Target, the ubiquinol-cytochrome c reductase iron-sulfur subunit from Morganellaceae: MNENKTQVDQLTRRKSILRLTQIIGTAGIAIAAWPLIMTFGPDKRNLVSSGPMDINLENMQPGQVLKKIWRDKLVIVRYRTEDEIIAAQADNTAKLLDPEPDSQRVKVGHERWLVVFGNCPHAGCIPREVKHPDIGWVCPCHGSEFDNSGRVVKGPSTTNLMVPDYIFLNDGLTLRIGVKDA

Starting design, a 94-residue minibinder: PSEAAYQTLVELQMALINVAHEMGNMTVGYNEDTGYLYVIVNEDGEDYLLVFRVDDDGVWVLDEDGEWVLLFELDDEDVDYDALYDRVYDFLTN

Backbone model:
Amino acid sequence: MNENKTQVDQLTRRKSILRLTQIIGTAGIAIAAWPLIMTFGPDKRNLVSSGPMDINLENMQPGQVLKKIWRDKLVIVRYRTEDEIIAAQADNTAKLLDPEPDSQRVKVGHERWLVVFGNCPHAGCIPREVKHPDIGWVCPCHGSEFDNSGRVVKGPSTTNLMVPDYIFLNDGLTLRIGVKDA
Amino acid sequence: PSEAAYQTLVELQMALINVAHEMGNMTVGYNEDTGYLYVIVNEDGEDYLLVFRVDDDGVWVLDEDGEWVLLFELDDEDVDYDALYDRVYDFLTN
């Protein structure tokens, strides 16, 4: 019986395009897209991953969020307003699932700058920023909530948004992602 | 690329990651040298490749003939990223 073919045919207009793209990628599309395949697929041992990434902070205004792709991760830089900083510091004493004071998540003298990876620790989905006194981020996949320091306040995530390695350069006007403090 | 095109690339990556999570059989990658996003779809033990790029005209996907096809058009006005998400969702699920 061809019942599997009928169900596959209904899904396979999309899947046939996907299969033809991969098949053509081995025969037809591989010829046209070969440089793309070679740059992100075949030889990770010789792939030079990008080094540190510099982010210019000069044109950011309070409350703005900047998002950059670094390697295969989303880096989020939030210019926190004074009210957001105060709310984050007030949460230092809250009953958090993953307790971490705000001062350990930002740099001394640069408390306006929250820098986190945008991948939700629960399932890797990308949370959306929100403008709220107590909540900075809401993950659309399962509803995790994070405060104005990126700390989890509502599950299912049990851990905070990760803070990348970074330093400030040029008197705080440039953020360099991917470099540890000495 | 223009600031609008780069922001659209970021929003595309976010959409691809979130839809890929919902589907469960997809892996999203980013090639830093080309600026292209890709999705590897595993169906019944076979891998399929989708390749996306973004320029000032919009979001493009590579078709079966090796030609770029416009998936989502950028206007000169504010970009509707909810519409972008819906288009990506529809493309990946249908």

The site centred on target Ile69 and Ile126. From the binder's first helix, Leu9, Val10 and Gln13 lay against the former and Met14, Ile17 and Asn18 against the latter, while the binder's third strand reached target Leu18 and Arg19. All structures and changes in binding were computed, and none was checked by experiment.

The E11Q edit, in the first helix, gave a large predicted loss against the starting design. Binder Glu11 had no stable target contact, and the mutant could not be placed reliably, so contacts did not explain the cost of removing this charge.

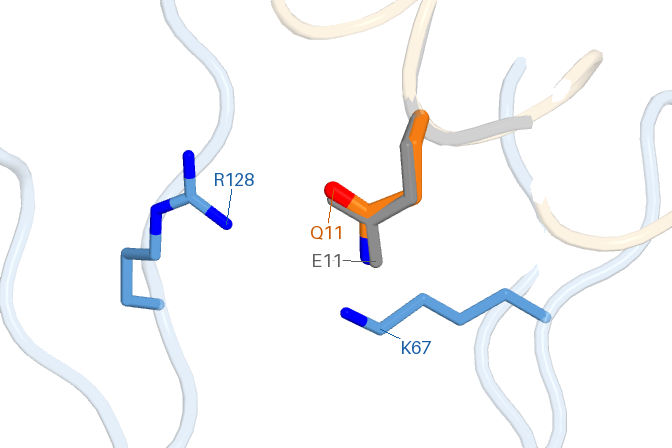
E11Q overlaid on the earlier pose near target Lys67 and Arg128, with the old side chain gray, the new one orange and target residues blue. The close-ups each come from a single predicted structure, whose polar contacts are dashed; the text counts only contacts that most of the models share.

With N18Q, the modelled interface deteriorated sharply. Binder Asn18 had touched target Cys125 and Ile126 and hydrogen-bonded to the Ile126 backbone. The mutant's placement was uncertain, but an extra methylene may have carried the amide past its partner.

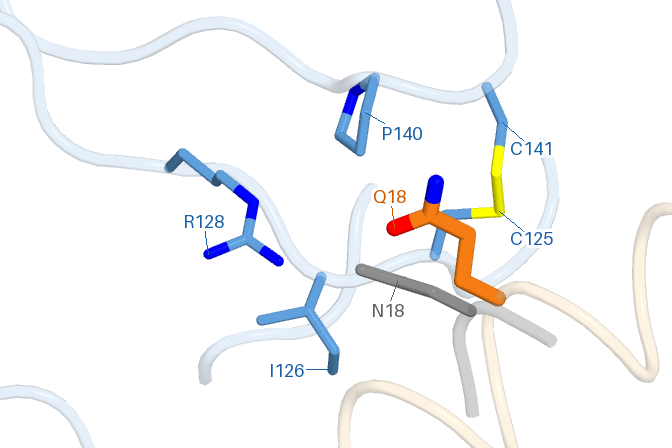
N18Q with target Cys125, Ile126, Arg128, Pro140 and Cys141.

H21M, a helical turn further along, produced a large predicted loss. Binder His21 had rested against target Ala123, Cys125, Cys141 and His142, whereas the flexible methionine yielded no dependable binding mode.

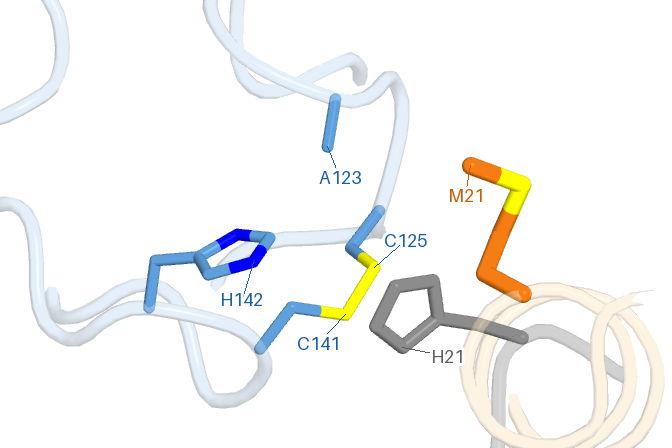
H21M with target Ala123, Cys125, Cys141 and His142.

H21I also caused a large predicted loss and left the binder's position unresolved. Since neither a flexible nor a branched hydrophobic residue substituted for histidine, these target loops may prefer its flat, polar ring.

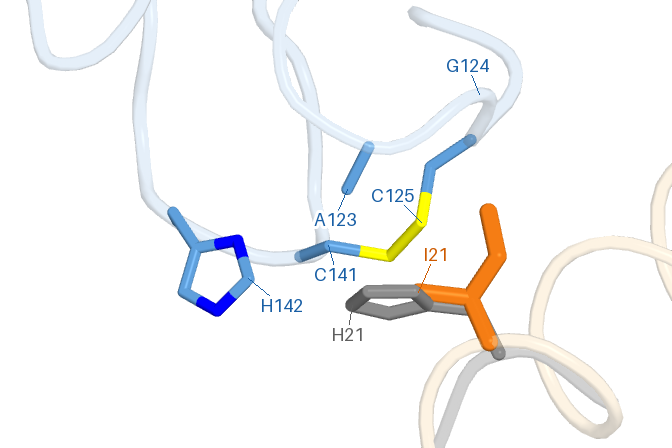
H21I overlaid on the earlier pose, with target Ala123, Gly124, Cys125, Cys141 and His142.

V51I, in the third strand, brought a predicted gain and became the current lead. Binder Val51 had only grazed target Leu36, while isoleucine reached both Ala33 and Leu36. The added carbon probably improved the fit against this nonpolar helical surface.

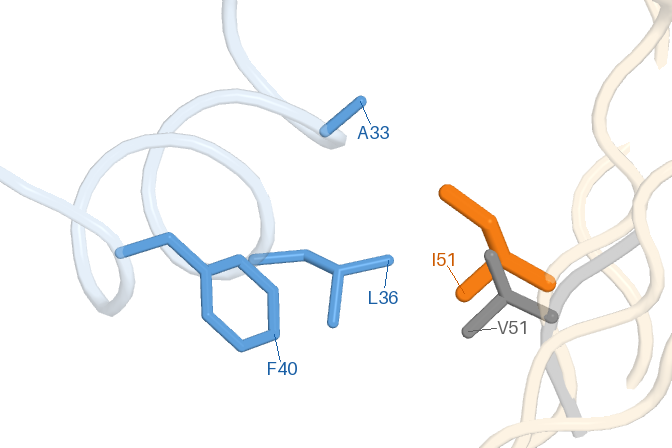
V51I with target Ala33, Leu36 and Phe40.

Adding Q13Y improved the modelled interface, making Q13Y/V51I the current lead. Binder Tyr13 retained the glutamine's contact with target Ile69 and added a hydrogen bond to the target Asp72 backbone. A ring that covers a hydrophobic side chain while presenting a hydroxyl apparently outweighed the contacts lost between binder Leu9 and target Ile69, and binder Thr34 and target Pro35.

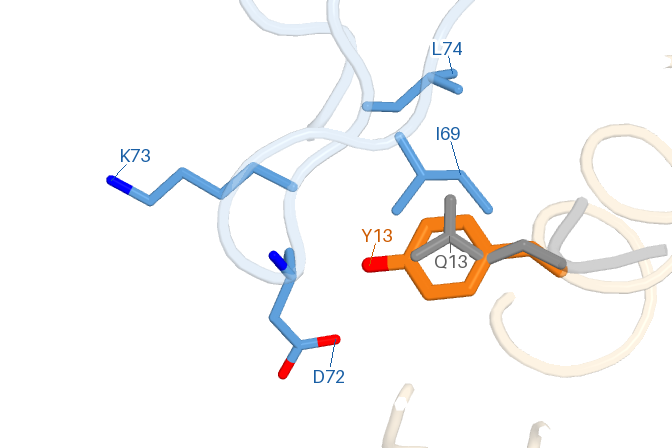
Q13Y with target Ile69, Asp72, Lys73 and Leu74.

At the binder's C terminus, N94Y left predicted binding about the same and was not kept. Tyrosine lay against target Arg13, which asparagine had only brushed, and the binder shifted without a net benefit.

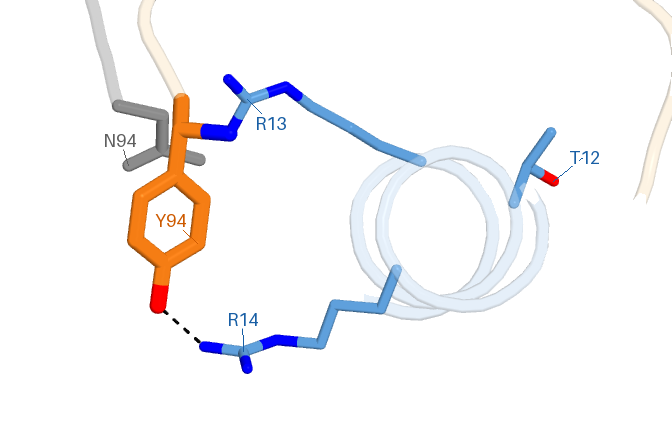
N94Y with target Thr12, Arg13 and Arg14.

The third-strand edit L50F made no appreciable predicted difference and was set aside. Leucine had scarcely reached target Ser16, whereas phenylalanine met Arg13, Ser16 and Ile17. The binder moved, however, and its Asn18 lost packing against target Cys125 and Ile126, perhaps cancelling the benefit.

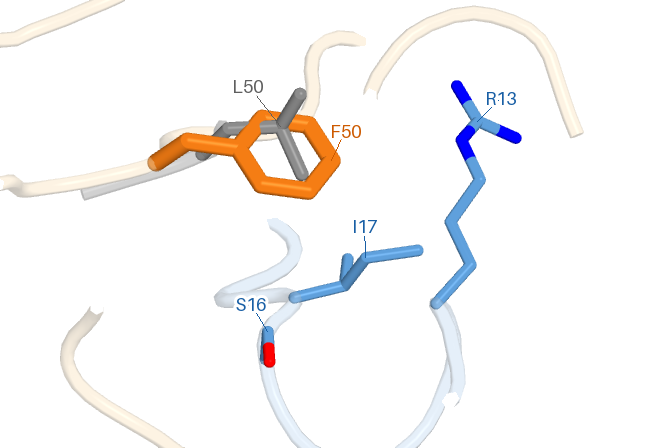
L50F with target Arg13, Ser16 and Ile17.

E73K, in the fifth strand, gave a predicted gain, and Q13Y/V51I/E73K became the current lead. Neither side chain contacted the target consistently. Elsewhere, binder Thr34 regained target Pro35, binder Leu49 met target Leu36, and binder Glu46 formed a salt bridge with target Arg19. The charge reversal presumably acted indirectly, by a route the contacts did not reveal.

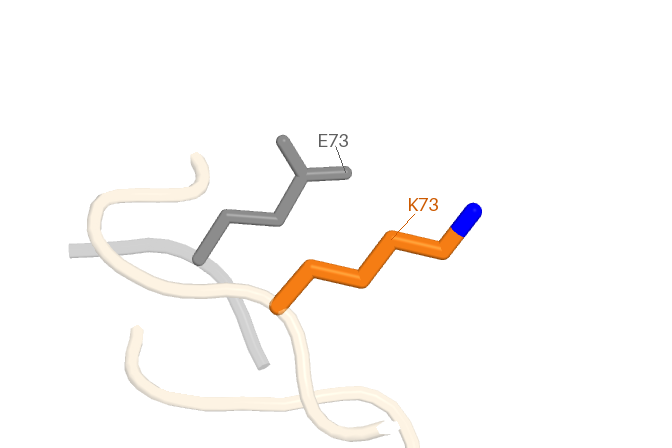
E73K, with no target residue near enough to draw.

Predicted binding was essentially unchanged by T93I, in the second helix, and the edit was dropped. Neither threonine nor isoleucine made a lasting contact with the target.

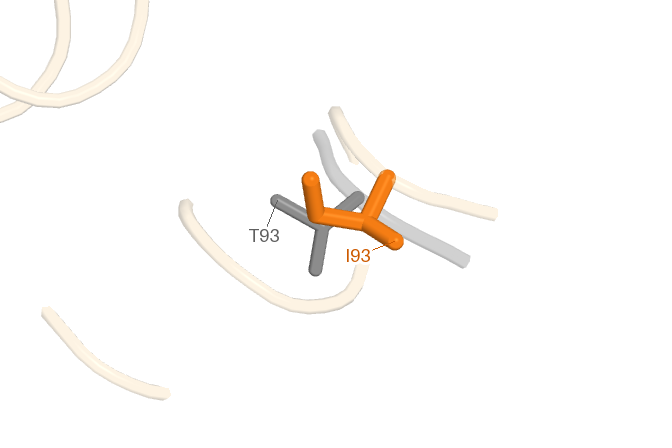
T93I, with no target residue within drawing range.

V10I, in the first helix, resulted in a predicted loss. Binder Val10 had touched target Lys67 and Ile69, and isoleucine added Lys68 and Leu74. However, binder Tyr13 lost its hydrogen bond to the target Asp72 side chain, and binder Asn18 and Thr27 lost packing against target Ile126 and Phe40, respectively. Extra bulk at an already filled position may have disturbed the seating of the helix.

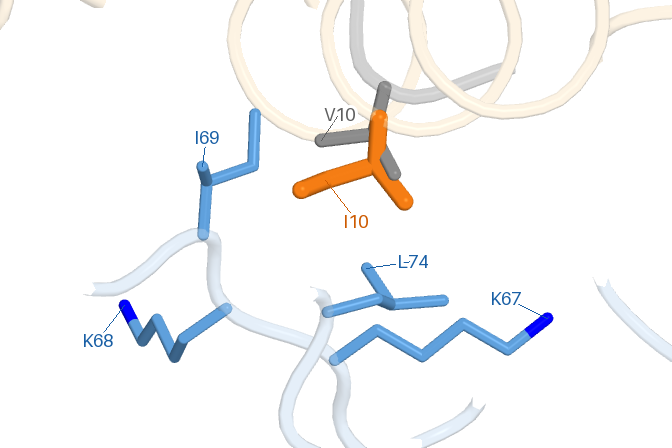
V10I with target Lys67, Lys68, Ile69 and Leu74.

In the M14R mutant, the modelled interface deteriorated severely. Binder Met14 had spanned target Lys67, Leu74 and Ile126, of which arginine retained only Ile126. Binder Glu11 gained a salt bridge to target Lys67, but binder Tyr13 lost its bond to the target Asp72 side chain. A positive charge probably suited this largely hydrophobic patch beside a lysine poorly.

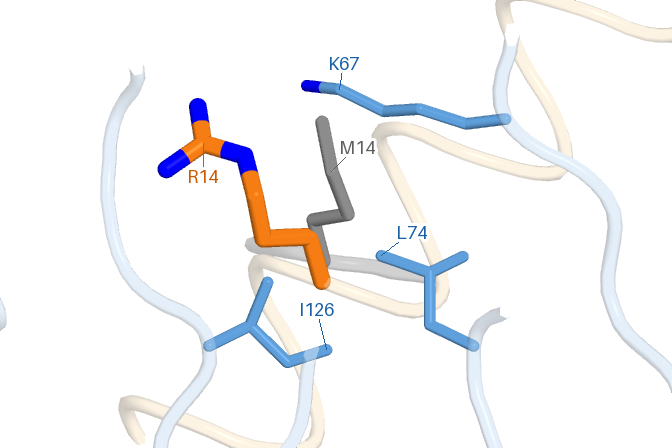
M14R with target Lys67, Leu74 and Ile126.

R87E, in the second helix, led to a predicted loss. Arginine had leaned on target Val8, whereas glutamate formed a salt bridge with target Lys5 but sat near the negative Asp9. The binder shifted, its Thr27 left target Phe40, and its Asn31 lost hydrogen bonds to target Pro35 and Thr39. Repulsion and displacement may together have outweighed the new ion pair.

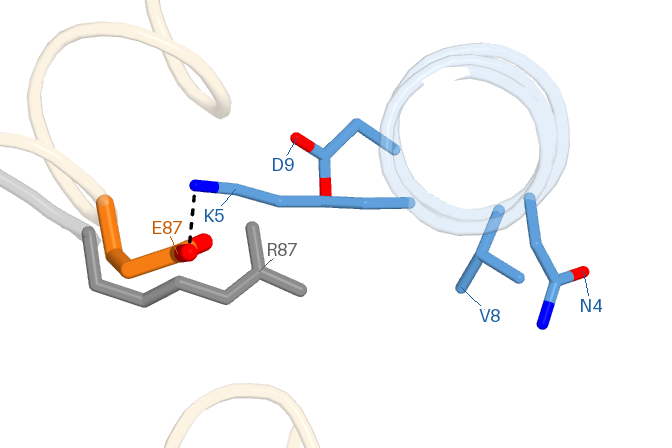
R87E with target Asn4, Lys5, Val8 and Asp9.

With M14Q, the modelled interface deteriorated. Glutamine preserved contact with target Leu74 and Ile126 and hydrogen-bonded to Lys67, but the binder moved. A salt bridge from binder Glu43 to target Arg14 replaced that from binder Glu46 to target Arg19, while binder Tyr13 and Tyr38 lost contacts with target Asp72 and Phe40, respectively. Both edits at position 14 suggested a preference for a nonpolar side chain, with a neutral amide costing less than a charge.

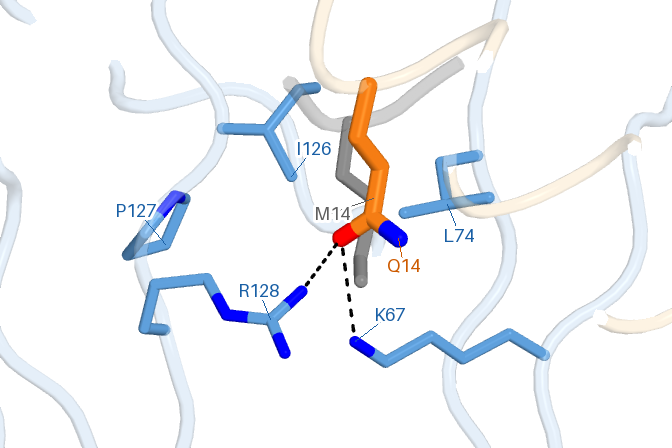
M14Q with target Lys67, Leu74, Ile126, Pro127 and Arg128.

N31D, in the first strand, was predicted to be about neutral and was not retained. Asparagine's hydrogen bonds to the target Pro35 backbone and Thr39 gave way to contact with Leu36. Binder Tyr48 and Ile51 picked up target Leu18 and Leu36, possibly offsetting contacts lost by binder Tyr13, Met14 and Leu49. Because the bond to the target Asp72 side chain disappeared here too, its absence alone was unlikely to explain the earlier losses.

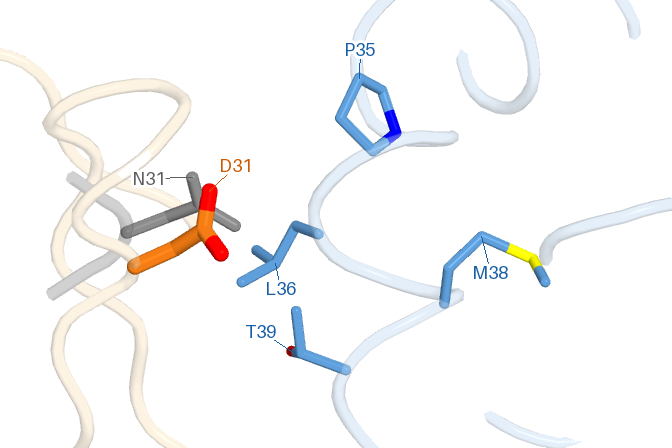
N31D with target Pro35, Leu36, Met38 and Thr39.

The loop edit T34W produced neither a clear predicted gain nor a loss, and the current lead stood. Tryptophan touched target Pro35, as the much smaller threonine had. Binder Tyr81 gained contact with target Arg128, while binder Thr27 and Leu49 parted from target Phe40 and Leu36.

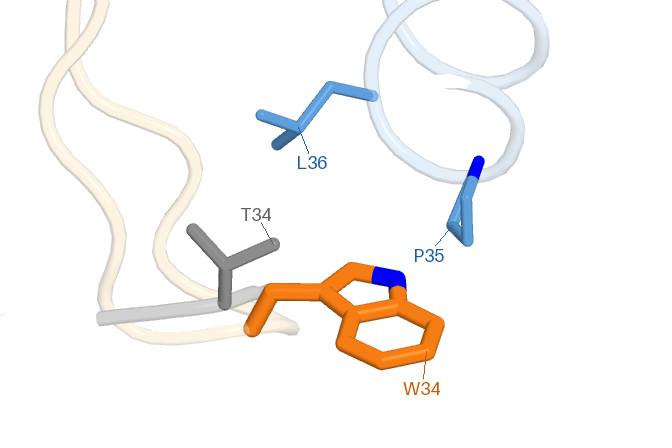
T34W with target Pro35 and Leu36.

N18D gave a large predicted loss. Aspartate kept the hydrogen bond to the target Ile126 backbone but no longer packed against Cys125 or Ile126. Binder Tyr13 also lost its bond to the target Asp72 side chain, and binder Arg87 left target Val8. Taken with N18Q, this suggested that both length and neutrality mattered here.

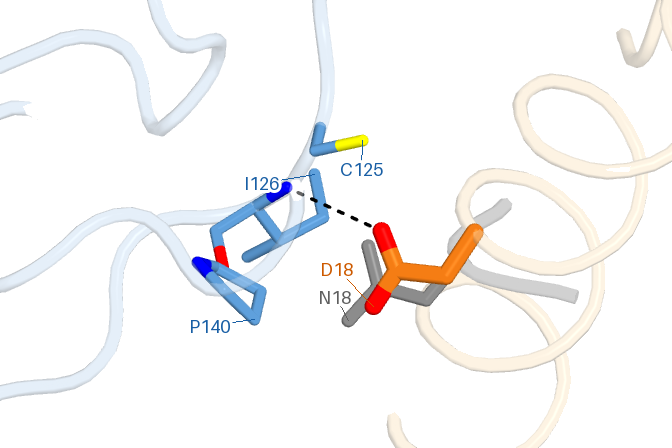
N18D with target Cys125, Ile126 and Pro140.

The best design overall was Q13Y/V51I/E73K, with a confidently modelled interface and a large predicted gain over the start: PSEAAYQTLVELYMALINVAHEMGNMTVGYNEDTGYLYVIVNEDGEDYLLIFRVDDDGVWVLDEDGEWVLLFKLDDEDVDYDALYDRVYDFLTN

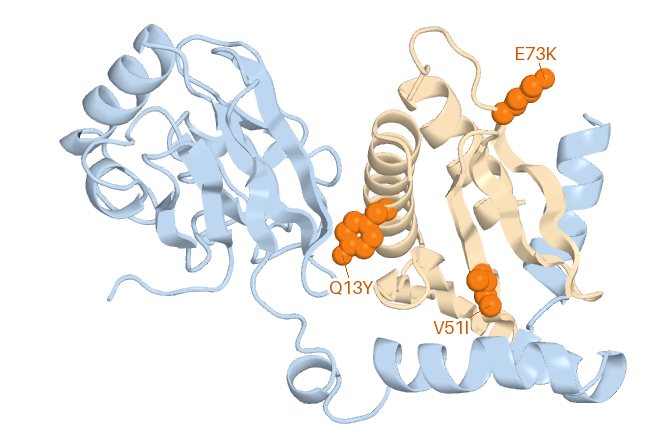
The final complex, with the target pale blue, the binder pale orange and the Q13Y/V51I/E73K side chains as orange spheres.

The predictions favored a binder whose first helix fitted closely over target Ile69, Leu74 and Ile126. On that helix they preferred compact Val10, nonpolar Met14, short and neutral Asn18 at the target Ile126 backbone, the His21 ring beside target Cys125, and Tyr13 reaching target Asp72. They also favored binder Ile51, although its contact with the target helix did not persist in the final model, and binder Glu11 and Lys73, for reasons direct contacts did not explain. They disfavored more bulk at binder position 10, polar or charged residues at 14, a longer or acidic residue at 18, aliphatic replacements at 21, and an acid at 87 near target Asp9. Larger side chains at binder positions 34, 50, 93 and 94 offered no predicted advantage.